# Nanobody design against a Bordetella DUF3168 domain-containing protein

Target sequence: MNQWEVQVAIYQRLTTDAPVVSLVGTRVYDDVPQNTVFPYIVIGEASAVEWSQDCGLGADTDVVIHVWDRPSQAGGPQGRKRTKQILQAVYESLHRYNLPIDDTYCVDLQATFQETFLDPDGITRHGVIRFRLLTTYS

Starting nanobody, numbered sequentially along the chain: QVQLVESGGGLVQAGGSLRLSCVVSGSISSNTAMGWYRQAPGKQRELVAAINNDGSTSYVDSVKGRFTISKDNAKKTVYLQMNSLKPEDTADYFCNLVEFGSFGGDVWGQGTQVTVSS

Structure prediction before any mutation:
Amino acid sequence: MNQWEVQVAIYQRLTTDAPVVSLVGTRVYDDVPQNTVFPYIVIGEASAVEWSQDCGLGADTDVVIHVWDRPSQAGGPQGRKRTKQILQAVYESLHRYNLPIDDTYCVDLQATFQETFLDPDGITRHGVIRFRLLTTYS
Amino acid sequence: QVQLVESGGGLVQAGGSLRLSCVVSGSISSNTAMGWYRQAPGKQRELVAAINNDGSTSYVDSVKGRFTISKDNAKKTVYLQMNSLKPEDTADYFCNLVEFGSFGGDVWGQGTQVTVSS
Repeated sequence: MNQWEVQVAIYQRLTTDAPVVSLVGTRVYDDVPQNTVFPYIVIGEASAVEWSQDCGLGADTDVVIHVWDRPSQAGGPQGRKRTKQILQAVYESLHRYNLPIDDTYCVDLQATFQETFLDPDGITRHGVIRFRLLTTYS
Repeated sequence: QVQLVESGGGLVQAGGSLRLSCVVSGSISSNTAMGWYRQAPGKQRELVAAINNDGSTSYVDSVKGRFTISKDNAKKTVYLQMNSLKPEDTADYFCNLVEFGSFGGDVWGQGTQVTVSS
């Protein structure tokens, strides 16, 4: 199961899809740098379960994507609107997209869950969207 | 260890053109995205254009059709060709590199000032 290649494929898609880039720019990470400017996206760890059929092996992979946002000096918080806009852009970028991954076929990629939260600090907005990715080896 | 050095900014009349360059020093992996951002006084830094390692590009609507991002992998240089410049394009322009899976994978240049006079 090629969990890292799944995260890399998602990274490459999100950093080239104009609706996503217009909201977060290049700020798509696996490990967030210090002093990162809001908003940004974090591609969480992938977890996979082996999946087999008559003709071969594949994977059923769960990936969590996080959106972080905070009021800026140039403007105050607008509730969770921008967080939800970024979640919608990620949804449309990935939901049922045929994600190119080396040496595997993307059978299906579906959003399974999304939610927004306000962090305990009262100012940081956190969005979560989960995807299920079914793949097979050729 | 990765450093970015911008050049090519300056003063230009409205309707004019400039080409910004961003030279990358150090080693980078294939899992990178690079971009140009700009920051006008009193405003947040905003994306202008992005390019990933496969050459795919993206632009914000305000510059689409006027600006072109490109790269030369042999020279490790990313360019921003800016045509039909407007006074509202006046800003500090910053080159950015994000490397997925690397410690501290968010690198910025020092910036280059672009001023567009009316």

All structures and effects described here come from computational prediction, not measurement.

## CDR3 and the target surface around Y11

The first candidate carries N96S in the binder's CDR3, and the predicted effect is negative. Neither it nor the starting design settles into a reliable pose, so no contacts explain the difference. The start remains the parent sequence.

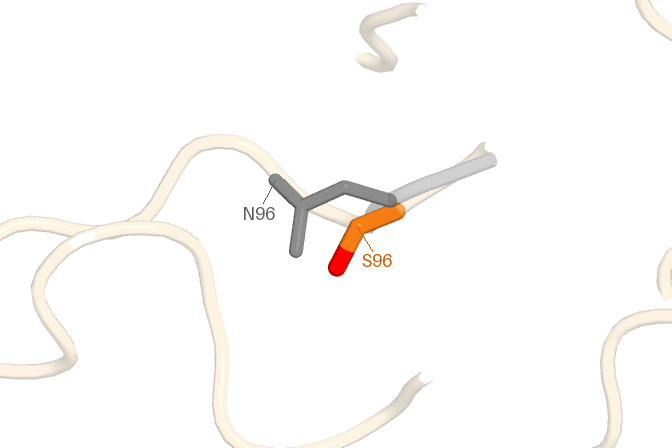
N96S, with the old binder laid onto the new pose: old side chain gray, new one orange, and no target residue (blue in close-ups) near enough to draw. The close-ups each come from a single predicted structure, whose polar contacts are dashed; the text follows the consensus of the predictions, so the two can differ.

With V98N, also in CDR3, the modelled interface improves. A credible pose appears, in which N98 hydrogen-bonds to target Y11 through both backbone and side chain, bonds to the backbone of target T26 and V28, and rests against target Y29. Valine's side chain cannot form hydrogen bonds, so the amide probably helps locate the binder. N98 joins the parent sequence.

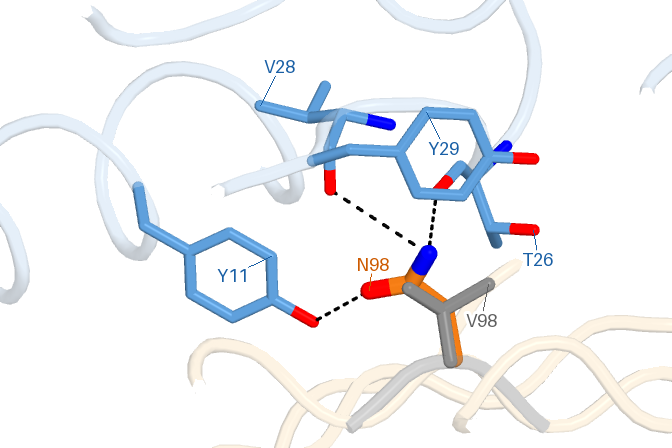
V98N with target Y11, T26, V28 and Y29.

## CDR1 and CDR2 along the target helix

Predicted affinity falls sharply with A33R in CDR1. The parent's A33 makes a backbone hydrogen bond to target Y11 and fits against target T15 and T26. With arginine the pose becomes uncertain, suggesting too little room for a long, charged side chain. A33 stays.

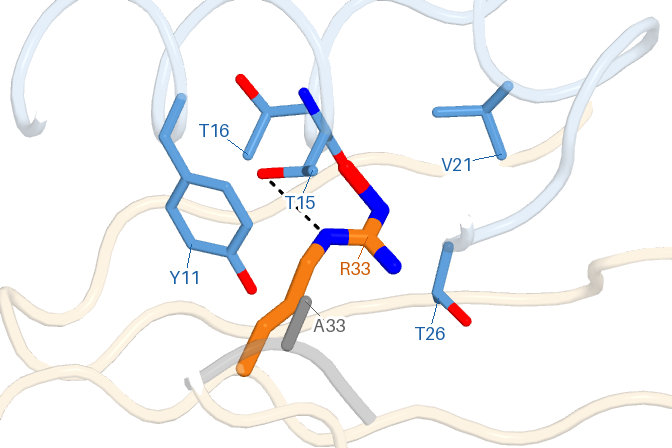
A33R with target Y11, T15, T16, V21 and T26.

Pairing N31S in CDR1 with S56L in CDR2 leaves predicted affinity about level. Residue 31 goes from lying against target V8 to grazing V8 and Y11, leucine meets target T16 as serine did, and binder N98 adds contact with target T26. The swaps may be individually neutral or may cancel; neither is kept.

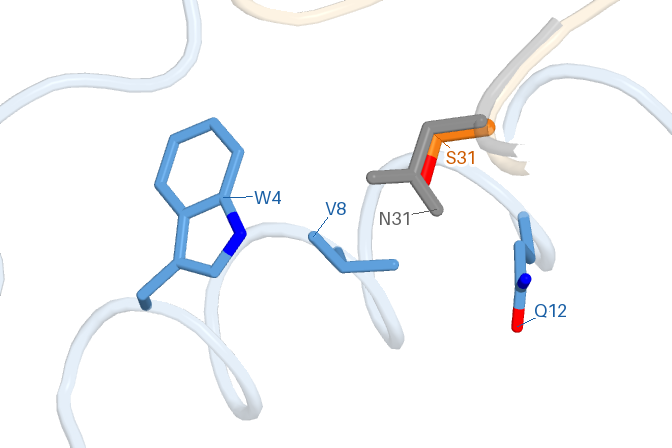
N31S with target W4, V8 and Q12.

A33K is strongly disfavored by the calculation. As with arginine, alanine's fit against target T15 and T26 gives way to an unreliable pose. Both replacements are long and positive, so size and charge cannot be separated as causes.

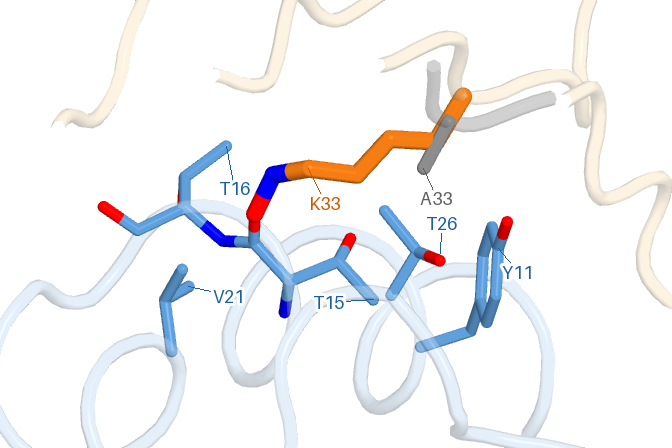
A33K with target Y11, T15, T16, V21 and T26.

Predicted affinity rises with D54L in CDR2. Aspartate has no consistent partner, whereas leucine lies against target Q12, plausibly covering its methylene groups. Binder S58 gains contact with target T16, and binder A33 trades target T26 for Y11. Although N98 loses its bonds to the target's T26 and V28 backbone, L54 is carried forward.

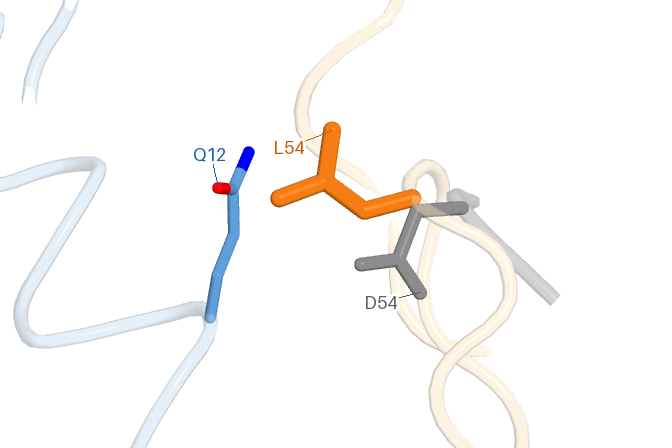
D54L with target Q12.

## The target's Y29 loop and the helix beside it

The modelled interface deteriorates with D106S in CDR3. The parent's aspartate hydrogen-bonds to target Y29, while serine, probably too short, finds no lasting partner. Binder A33 also loses its close fit against target Y11, and the swap is dropped.

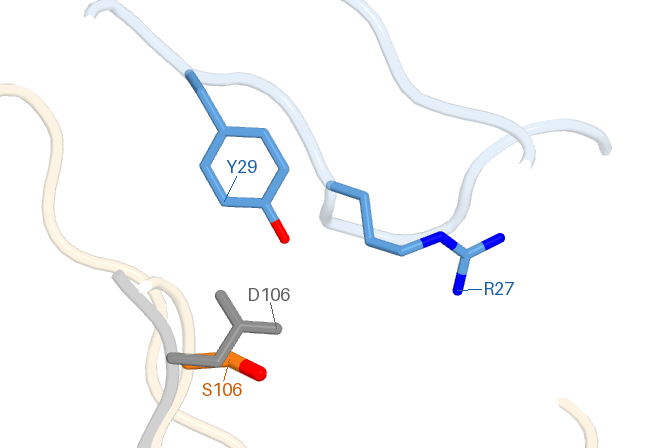
D106S with target R27 and Y29.

N53G in CDR2 has essentially no predicted effect. Asparagine only brushes target Q12, so glycine gives up little, and N98 regains its bonds to the target's T26 and V28 backbone. The parent sequence keeps N53.

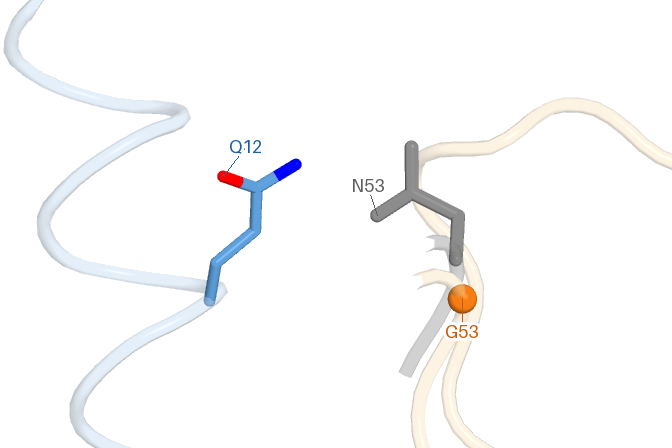
N53G with target Q12.

For D106L, the predicted effect is strongly negative. Leucine cannot reproduce the hydrogen bond to target Y29, and the model no longer places the binder with confidence. Together with serine, this suggests a need for a polar group that reaches the tyrosine, so D106 stays.

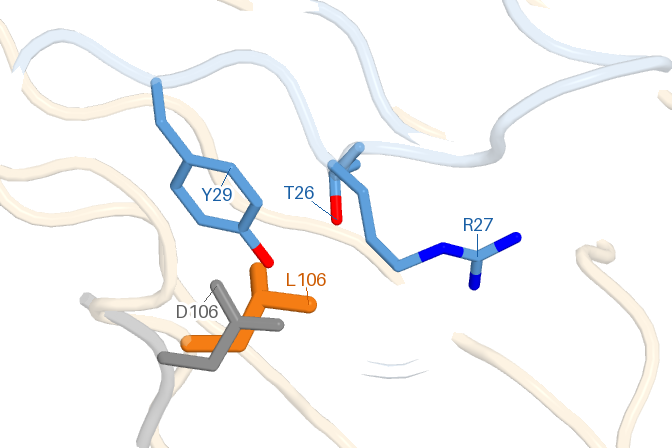
D106L laid onto the parent's pose, with target T26, R27 and Y29.

Predicted affinity decreases with G101F in CDR3. Glycine scarcely meets target W4 and D30, while the new ring contacts W4, Q7, V8 and D30. However, binder F100 loses its hold on target W4 and V8. The two rings appear to compete for one surface, and G101 is retained.

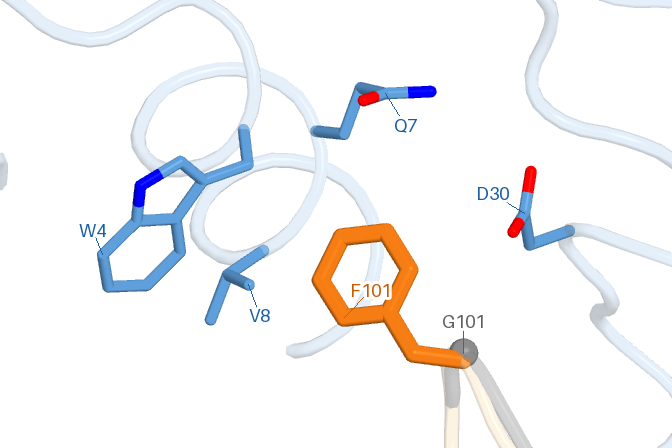
G101F with target W4, Q7, V8 and D30.

## The binder loops around target V8 to T16

T32Y in CDR1 brings a large increase in predicted affinity. Direct contacts do not explain it, since both residues only skim target Y11. Binder A33 shifts its packing from target Y11 back to T26, and N98 recovers its bond to the T26 backbone, so tyrosine may act by shaping the loop. Y32 enters the parent sequence.

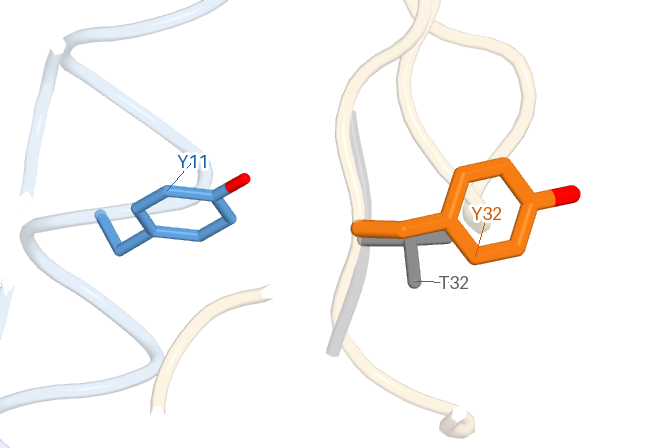
T32Y with target Y11.

N31T in CDR1 together with E99Q in CDR3 leaves the modelled interface about as good as before. Threonine adds target Y11 to asparagine's contact with V8, and binder A33 also settles against Y11. Residue 99 stays marginal to Y11 with or without its charge. The pair is not adopted.

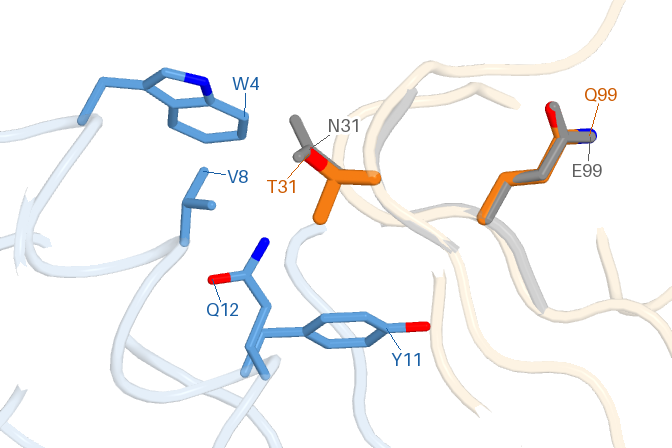
N31T and E99Q with target W4, V8, Y11 and Q12.

N31T alone is likewise neutral in the calculation. Threonine again reaches both target V8 and Y11, but the extra contact brings no evident benefit. This implies that E99Q matters little too, and the parent sequence is unchanged.

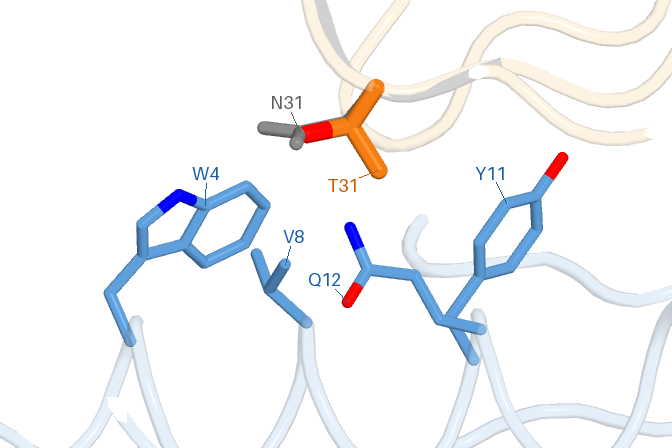
N31T with target W4, V8, Y11 and Q12.

With N52L in CDR2, predicted affinity drops steeply. Leucine keeps asparagine's contact with target T16 but cannot make its hydrogen bond to the Q12 backbone. Binder A33, L54 and S58 lose contact with target T15, Q12 and T16 respectively, and gains around target V21, V28 and Y29 do not compensate. N52 seems to hold CDR2 against the helix and is kept.

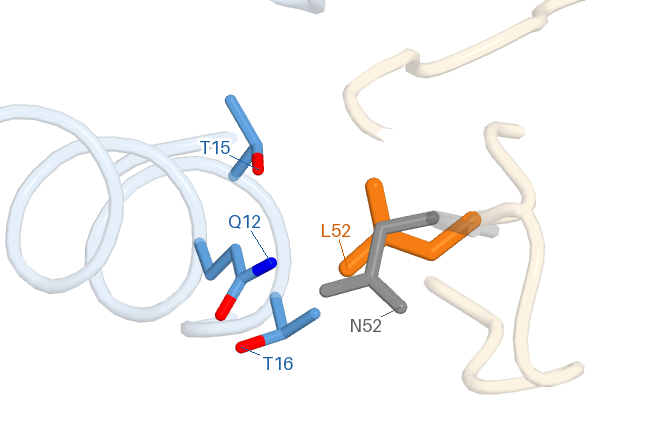
N52L with target Q12, T15 and T16.

Combining N31T with S56G in CDR2 is favored by the calculation. T31 covers target V8 and Y11, while glycine largely withdraws from target T16. Binder N52 and S58 exchange their packing on T16 for hydrogen bonds to target T15 and the T16 backbone respectively, and S58 reaches target V21. Since N31T alone is neutral, S56G probably drives the gain, perhaps by letting the loop resettle, though it is never tested singly. Both swaps are carried forward.

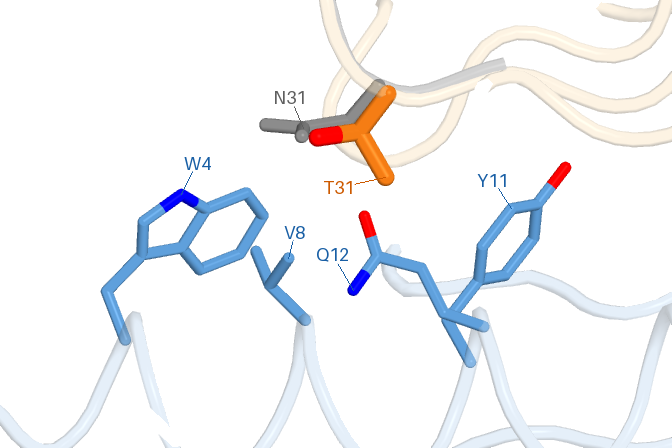
N31T with target W4, V8, Y11 and Q12.

## CDR3 between target W4 and D30

The modelled interface deteriorates markedly with F100A in CDR3. Phenylalanine spans target W4, Q7, V8, Y11, Y29, D30 and I43, whereas alanine reaches only Y11, probably leaving a largely hydrophobic pocket unfilled. Binder N53 also loses a hydrogen bond to target Q12, and N98 moves its packing from target T26 to Y29. F100 stays.

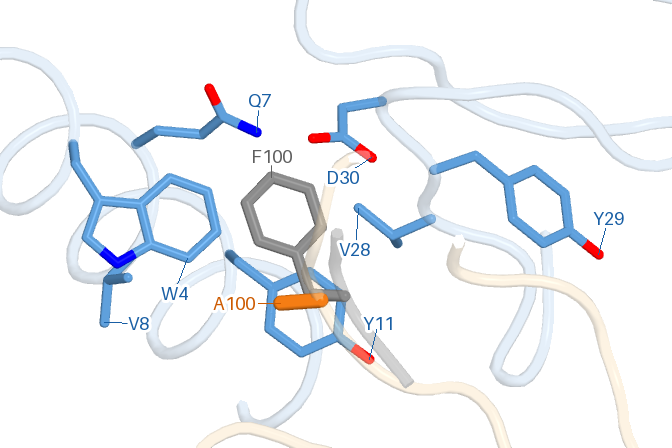
F100A with target W4, Q7, V8, Y11, V28, Y29 and D30.

## The whole interface

The best design combines N31T, T32Y, D54L, S56G and V98N. It has a confidently modelled interface and far higher predicted affinity than the start.

Final sequence: QVQLVESGGGLVQAGGSLRLSCVVSGSISSTYAMGWYRQAPGKQRELVAAINNLGGTSYVDSVKGRFTISKDNAKKTVYLQMNSLKPEDTADYFCNLNEFGSFGGDVWGQGTQVTVSS

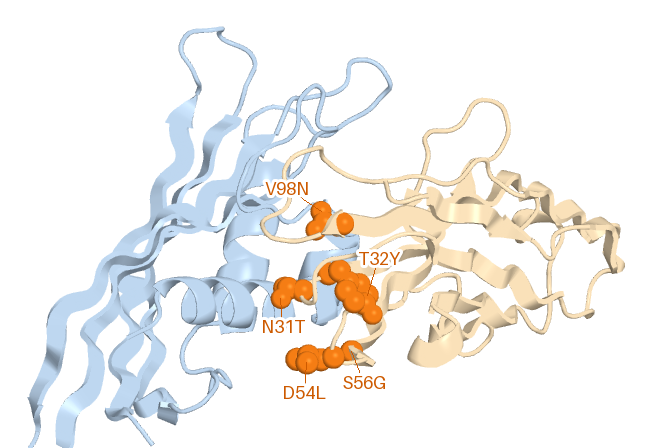
The final complex, with the target pale blue, the binder pale orange and side chains that differ from the start as orange spheres.

The predictions favor a binder that bridges the target's W4–T16 helix and its G25–D30 loop. In CDR3, that means a large aromatic at 100 for the pocket around target W4, V8 and Y11, an amide at 98 linking target Y11 to the loop backbone, and aspartate at 106 for target Y29. Binder N96 and framework Y37 also hydrogen-bond to target T26, and framework L47 covers target V21 and G25, though these contacts are not tested in the final pose.

In CDR1 and CDR2, the calculations prefer a small residue at 33, tyrosine at 32, hydrogen-bonding asparagine at 52, leucine at 54 against target Q12, and probably glycine at 56. Binder positions 31, 53 and 99 tolerate the swaps tried. The predictions argue against long, positive side chains at 33, leucine in place of the hydrogen-bonding groups at 52 or 106, serine at 106, shrinking F100, and crowding it with a second ring at 101.